# Refining a nanobody against a bacterial acylphosphatase

The target was an acylphosphatase from Hyphomicrobiales, or possibly one domain of it, and the binder was a nanobody.

Target sequence: MRARATMVFRGVFAPESFAEFMRHRAARLSIAARPRRLEDARIEVEVEGDADLVDMFEMACSLGPLDCLVLDVERVGSEPGSRR

Starting nanobody sequence: EVQLVESGGGLVQAGGSLRLSCAASGFTLSTDGADWYRQAPGKQRVVVASIVGSRWREYSNSVKGRFTISRDNAKNTVYLQMNSLKPEDTAVYYCAAWDNDGEPDPFDYWGQGTQVTVSS

Modelled complex:
Amino acid sequence: MRARATMVFRGVFAPESFAEFMRHRAARLSIAARPRRLEDARIEVEVEGDADLVDMFEMACSLGPLDCLVLDVERVGSEPGSRR
Amino acid sequence: EVQLVESGGGLVQAGGSLRLSCAASGFTLSTDGADWYRQAPGKQRVVVASIVGSRWREYSNSVKGRFTISRDNAKNTVYLQMNSLKPEDTAVYYCAAWDNDGEPDPFDYWGQGTQVTVSS
């Protein structure tokens, strides 16, 4: 079953480190992950792929790399075309 | 009110270059992001380049090393520099940009598209 969602991570980030972490995990899980916002306190990524693998991606990113602290994660939108 | 205006498309010989522009009005292309998509005849629209924040840039494998995305905040414009063009780059190119405006669900805005045709 495919899923498409935007994940919003809040915390304390090294944005490029987190983006590289996301890229690596998405590649290993064969899901698409497209960063939409990369800031010190907030990361947004659009993801698409098998629903179970998207769930694994979220779990992995909630732990994050050692130089990032993830305090919260939220999914918004679960269908294509949730954009304005 | 919100508008993206694409320009720079046209006909070019293989090996040539084009620079596409995507000028925004009605919102600011600050540290938010923008994508360039393309749609070849009979194909799905696919992303070819993305710029997010100040330094993060990504490219599809088919254009990596040939295309460069950039942004000029003073002109509120995103560019796609396309070098070493090939006939398979022939497509309608679309700009999409988003302004999160603090919302959890980011919003995209789309241009009308600009045709790029690469002759052999």

Residues are numbered sequentially along each chain, not by an antibody scheme. The target's site combined a helical patch (Glu16, Ala19, Glu20 and Arg23) with strand residues Ala33 to Glu39 and Glu44. There, Arg34, Arg36 and Arg37 lay beside nonpolar Pro35 and Leu38.

All structures and outcomes here were computed by a structure prediction model, so real binding may differ. Each candidate made one or more replacements in the best design so far and was compared with it.

## The CDR2 and CDR3 loops

The starting nanobody could not be placed reliably on the target. The first candidate, Asp101Glu in CDR3, gave a predicted loss. It lengthened an acidic side chain, but the placement stayed uncertain, leaving no contacts to explain the result.

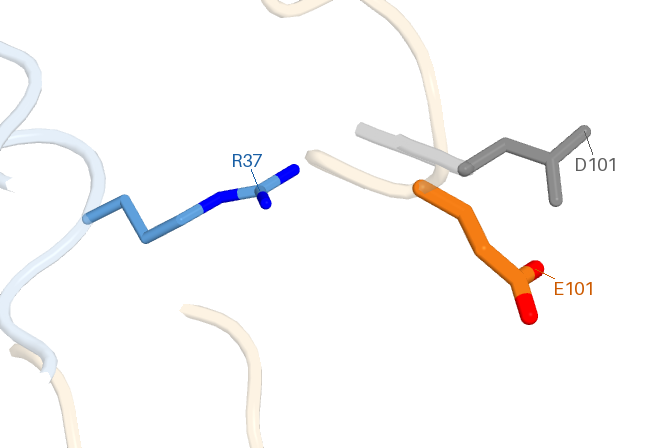
Asp101Glu near target Arg37, with the old side chain in gray, the new one in orange and the target in blue. These views use one predicted model apiece and draw its polar contacts as dashes; the description keeps to bonds found in a majority of the models.

Trp98Arg, also in CDR3, brought a predicted loss as well. Trading an aromatic ring for a positive charge did not settle the nanobody on the target.

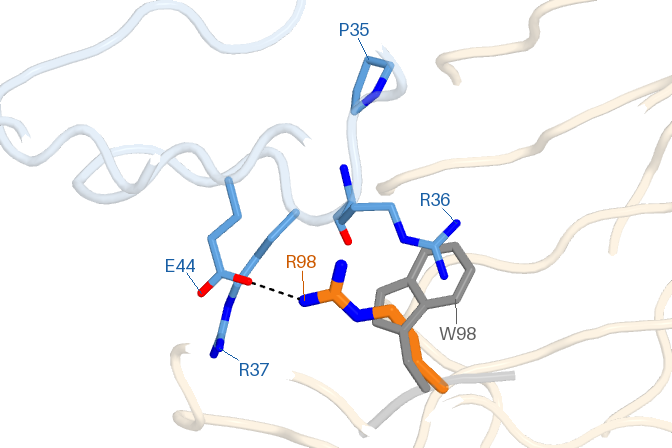
Trp98Arg with target Pro35, Arg36, Arg37 and Glu44.

Arg55Met + Glu103Ser led to a predicted loss. It removed a charge from each of CDR2 and CDR3, and the interface remained undefined.

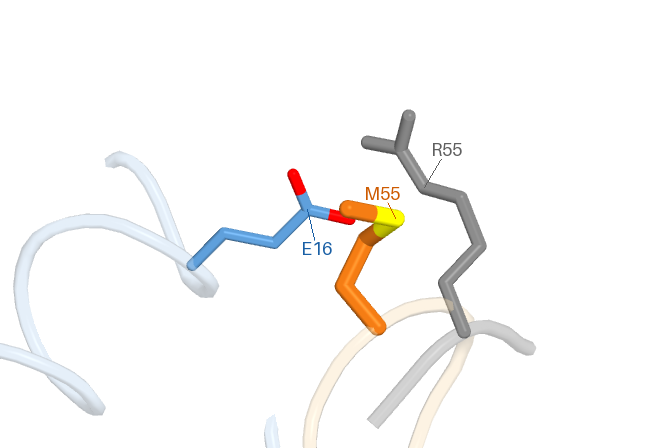
Arg55Met with target Glu16.

For Asp108Ile in CDR3, a loss was predicted. A branched hydrocarbon replaced an acid, with no dependable contacts before or after.

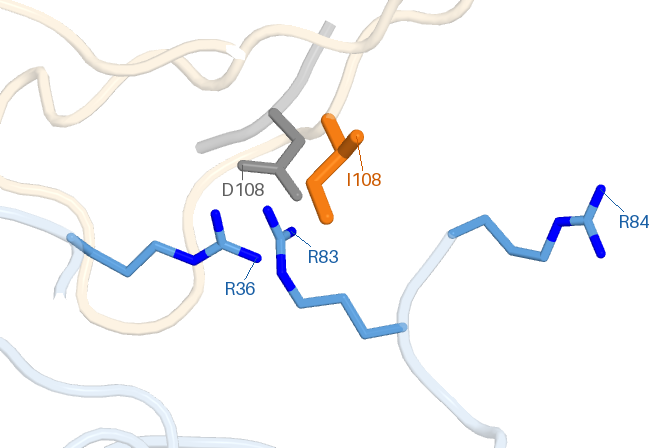
Asp108Ile with target Arg36, Arg83 and Arg84.

Val52Leu + Arg55Met + Phe107Trp came out as a predicted loss. A more hydrophobic CDR2 and a larger ring in CDR3 still yielded no clear binding arrangement.

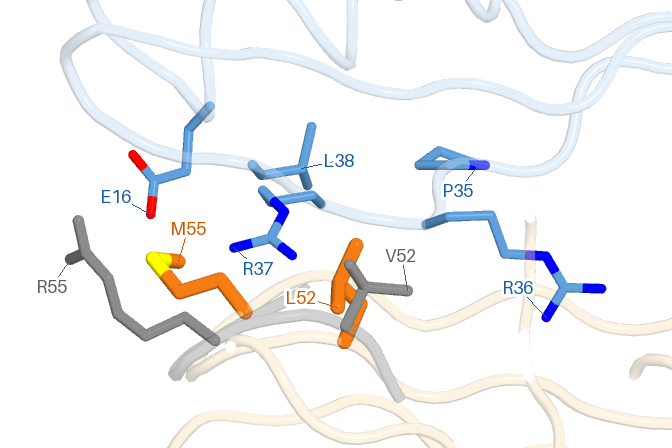
Val52Leu and Arg55Met with target Glu16 and Pro35 through Leu38.

Ser50Ala + Asp105Lys + Asp108Gly produced a predicted loss. CDR2 gave up a hydroxyl and CDR3 became less acidic, but the complex was too uncertain to interpret.

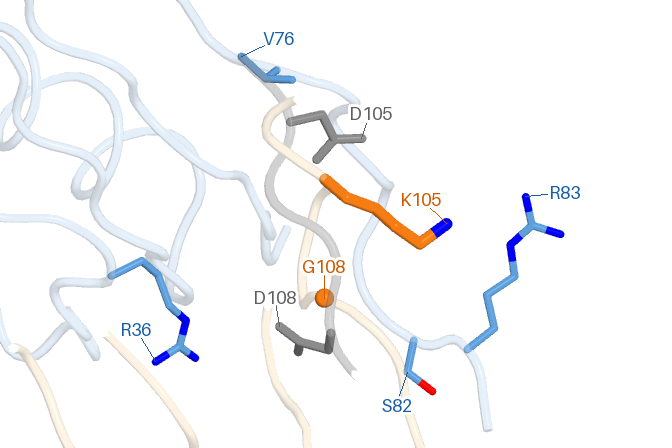
Asp105Lys and Asp108Gly with target Arg36, Val76, Ser82 and Arg83.

With Glu58Asp + Trp98Tyr + Asn100Phe, the prediction was again a loss. Shortening a CDR2 acid and changing the aromatics of CDR3 left the placement unresolved, and the starting sequence remained the best design so far.

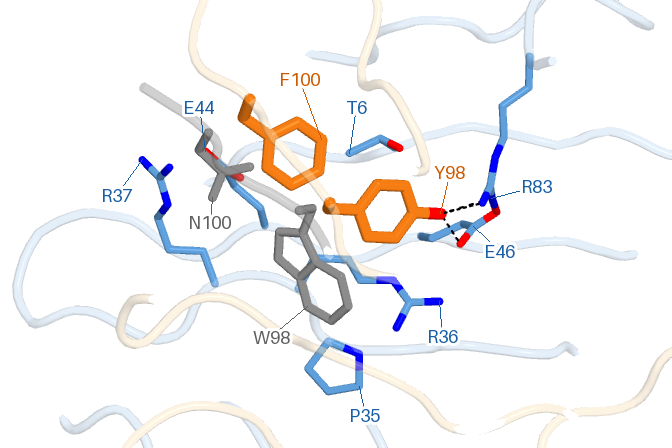
Trp98Tyr and Asn100Phe with target residues including Pro35, Arg36, Arg37 and Glu44.

## CDR1 and the arginine-rich strand

Gly33Ala in CDR1 gave a predicted gain and was carried forward. The nanobody now had a defined placement, in which its Ala33 rested against target Arg36 and their backbones shared a hydrogen bond. Alanine adds a methyl group and is less flexible than glycine, so it may have steadied the loop against the strand.

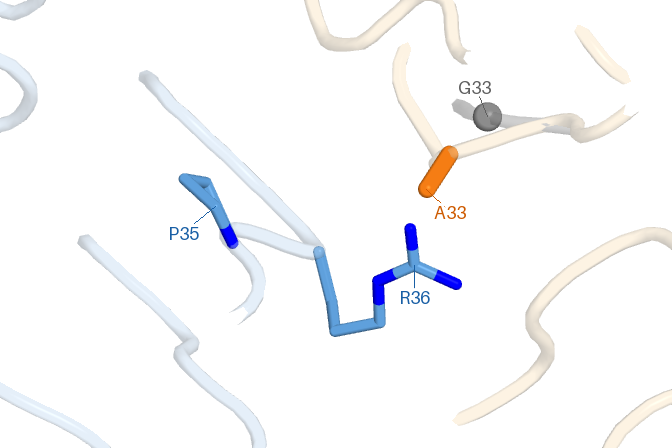
Gly33Ala with target Pro35 and Arg36.

Ala33Asp + Asp35Gln caused a large predicted loss and was discarded. Beforehand, binder Ala33 had touched target Arg36, and binder Asp35 had formed salt bridges with target Arg34 and Arg36. Afterwards, no reliable interface remained. Neutral glutamine cannot form salt bridges, and a charge may have fitted poorly at position 33, but this candidate did not separate the two effects.

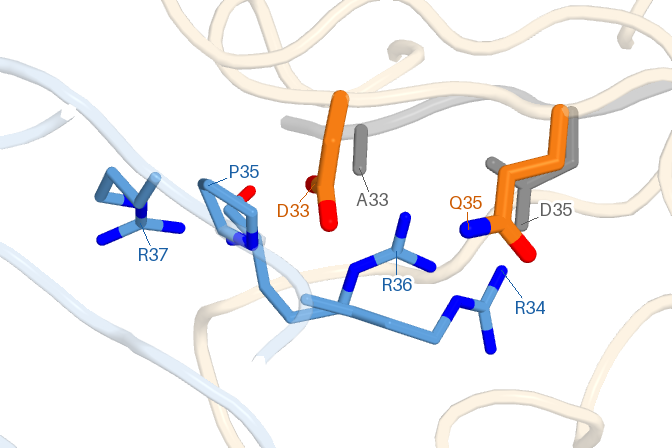
Ala33Asp and Asp35Gln, overlaid on the earlier design's pose, with target Arg34 through Arg37.

## Charged contacts on the strands and helix

Ser54Lys + Trp98Arg yielded a predicted gain, and both replacements were kept. Position 54 in CDR2 made no consistent target contact in either form. Binder Trp98 had lain against target Thr6 and Arg36 and hydrogen-bonded to Glu44. Arg98 kept the Arg36 contact and formed a salt bridge with Glu44, although it came near the like charge of target Arg37.

The nanobody also shifted, drawing its Pro106 away from target Thr6 and Val76 and loosening its Arg55 from target Glu16. The salt bridge may have outweighed these costs. However, Trp98Arg alone had been a predicted loss in the starting design, so any benefit probably depended on Ala33, Lys54 or both.

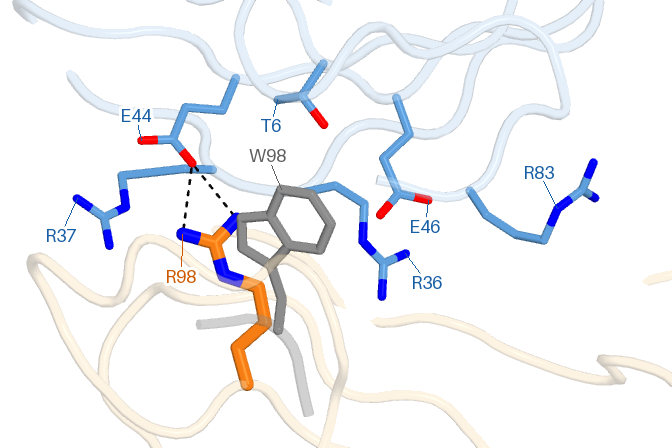
Trp98Arg with target residues including Thr6, Arg36, Arg37 and Glu44.

Gly53Ser + Arg55Ser in CDR2 resulted in a large predicted loss and was dropped. Binder Gly53 had only grazed target Leu38, as had Arg55 with target Glu16, yet the placement became uncertain. Such light contacts do not explain so large an effect. The loop may have needed a backbone shape that glycine adopts easily.

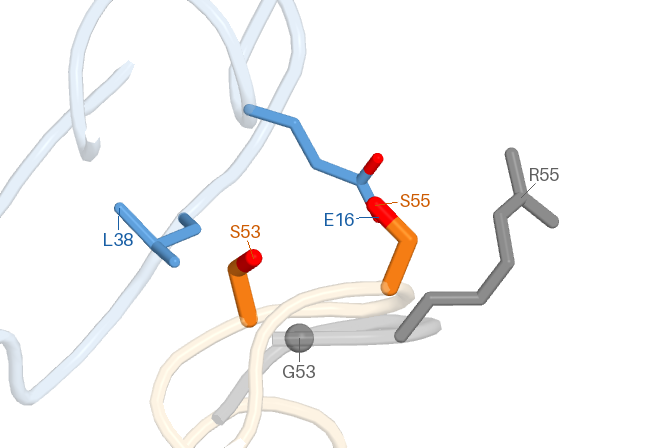
Gly53Ser and Arg55Ser, overlaid on the earlier design's pose, with target Glu16 and Leu38.

Asp35Ala, tried alone, gave a large predicted loss, so Asp35 stayed. Alanine removed the carboxylate that had bridged target Arg34 and Arg36, and the defined interface disappeared. This suggested that an acid between those arginines anchored the nanobody.

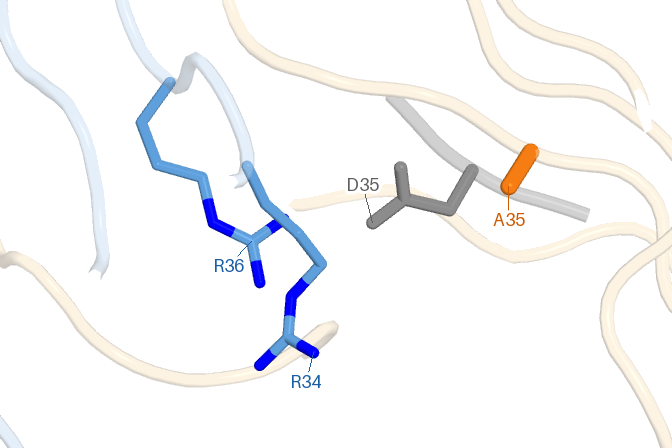
Asp35Ala with target Arg34 and Arg36.

## The rim near target Arg37 and Glu39

Asp101Glu, tried again in this newer background, left the prediction essentially unchanged and was not adopted. Neither acid held a steady contact with the target, which fitted the neutral result.

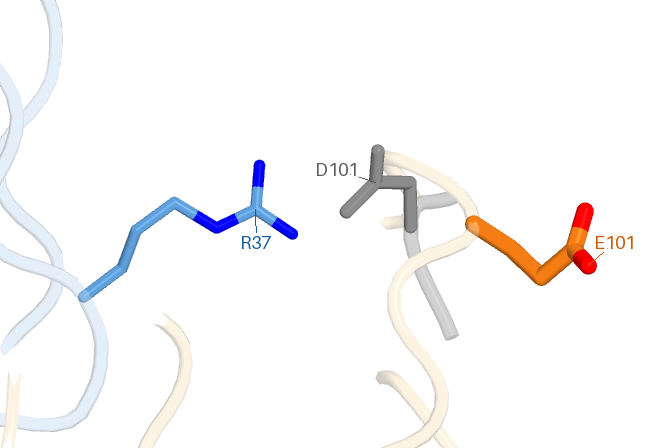
Asp101Glu with target Arg37.

Thr31Asn + Asp32Asn in CDR1 produced a large predicted gain and became the best design so far. Binder Thr31 had hydrogen-bonded to target Glu39, and binder Asp32 had formed a salt bridge with target Arg37. Neither asparagine engaged the target consistently, and the backbone hydrogen bond of binder Ala33 also disappeared.

In exchange, binder Trp56 met target Pro35, binder Asn100 met target Arg37, and binder Arg98 no longer sat close to that arginine's charge. Releasing CDR1 may have let the other loops fit better, although neither replacement could be credited alone. Even a salt bridge can be worth giving up when the wider interface benefits.

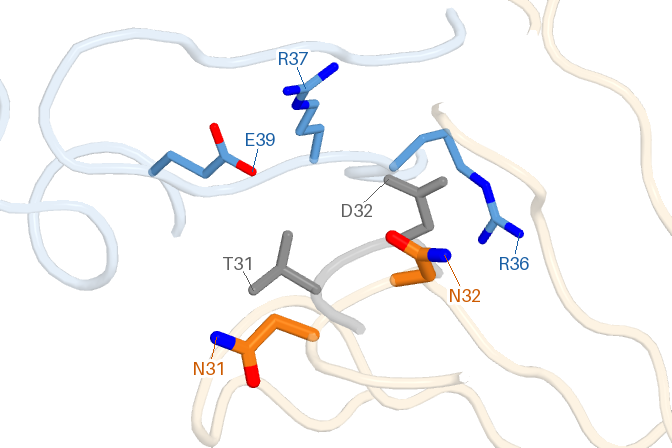
Thr31Asn and Asp32Asn with target Arg36, Arg37 and Glu39.

For Leu29Phe + Asp101Glu + Gly102Ser, a gain was predicted, and all three were carried forward. None of these CDR1 and CDR3 positions touched the target steadily before or after, and binder Tyr37 lost a hydrogen bond to target Arg34. The contacts therefore did not explain the gain, which may have come from changes in loop shape.

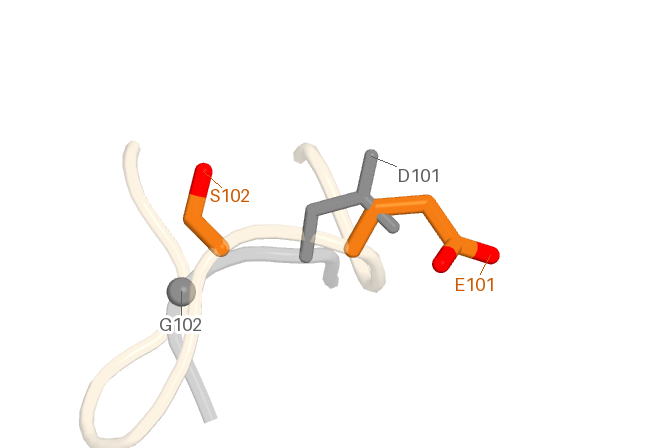
Asp101Glu and Gly102Ser, with no target residue close enough to be drawn.

## The center of the site, from target Arg34 to Leu38

Val52Leu + Arg98Leu brought a large predicted loss and was set aside. Binder Val52 had nestled along target Pro35 through Leu38. Binder Arg98 had paired with target Glu44 and, despite their like charges, lain against target Arg36 and hydrogen-bonded to its backbone. With the leucines, the placement was no longer reliable. Leucine at 98 could supply neither polar interaction, while at 52 it may have crowded the strand.

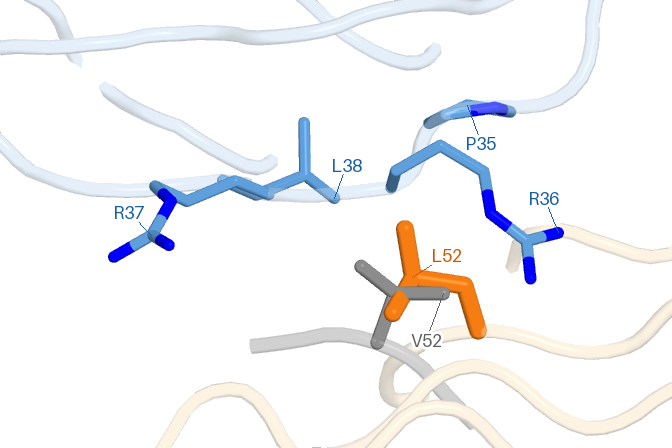
Val52Leu with target Pro35, Arg36, Arg37 and Leu38.

Asp35Gly led to a large predicted loss and was not kept. The salt bridges to target Arg34 and Arg36 were removed, and the interface became undefined. Glycine, alanine and glutamine all lack the negative charge, which strengthened the inference that this position needed it.

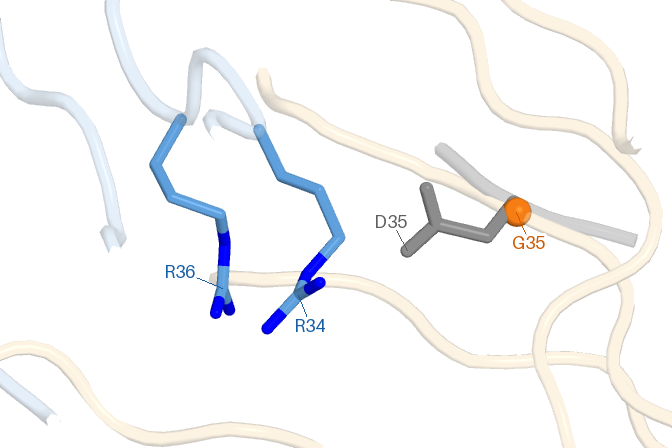
Asp35Gly with target Arg34 and Arg36.

With Val52Glu + Trp56Tyr + Arg98Lys, the predicted loss was large, and the candidate was rejected. Binder Trp56 had spanned helix and strand, touching target Ala19, Glu20, Arg23, Pro35 and Leu38, while Val52 and Arg98 had held the strands. No dependable arrangement survived. Glutamate put a charge near nonpolar residues, tyrosine offered a smaller ring, and lysine kept arginine's charge with less capacity for hydrogen bonding. Any of these could have contributed.

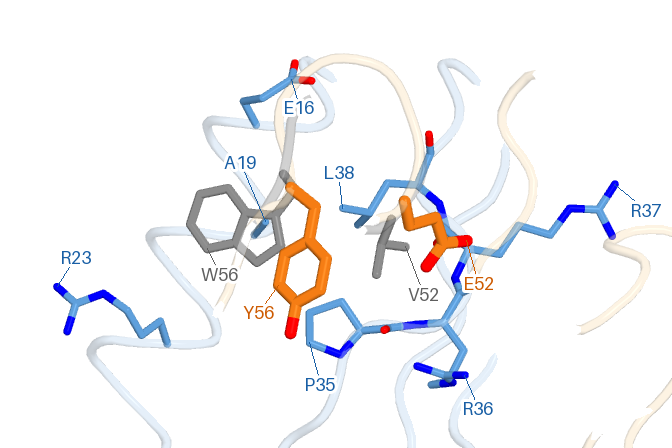
Val52Glu and Trp56Tyr, overlaid on the earlier design's pose, with target residues including Ala19, Arg23, Pro35 and Leu38.

## The whole interface

The best design overall carried Leu29Phe + Thr31Asn + Asp32Asn + Gly33Ala + Ser54Lys + Trp98Arg + Asp101Glu + Gly102Ser. It showed a large predicted gain over the start and had a confidently modeled interface.

Final nanobody sequence: EVQLVESGGGLVQAGGSLRLSCAASGFTFSNNAADWYRQAPGKQRVVVASIVGKRWREYSNSVKGRFTISRDNAKNTVYLQMNSLKPEDTAVYYCAARDNESEPDPFDYWGQGTQVTVSS

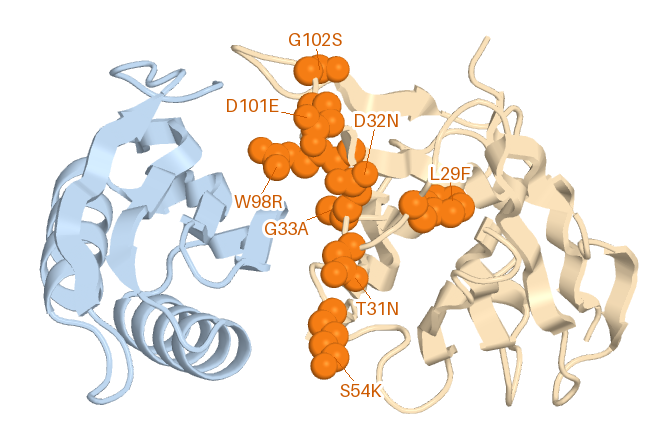
The final complex, with the target in pale blue, the binder in pale orange and the side chains that differ from the start as orange spheres.

Against this target, the predictions most clearly favored aspartate at binder position 35, paired with target Arg34 and Arg36, and a small alanine at 33 against Arg36. The favored design also had a compact valine at 52 along the strand, a broad tryptophan at 56 between strand and helix, and an arginine at 98 reaching target Glu44, although support for these came from combined replacements. Binder Arg55, Glu58 and Asn100 completed the interface against target Glu16, Pro35 and Arg37, respectively.

The predictions preferred neutral asparagines at binder positions 31 and 32 over the original pair that engaged target Glu39 and Arg37. They argued against removing the acid at 35, putting serines at both 53 and 55, or replacing Val52 and Arg98 together.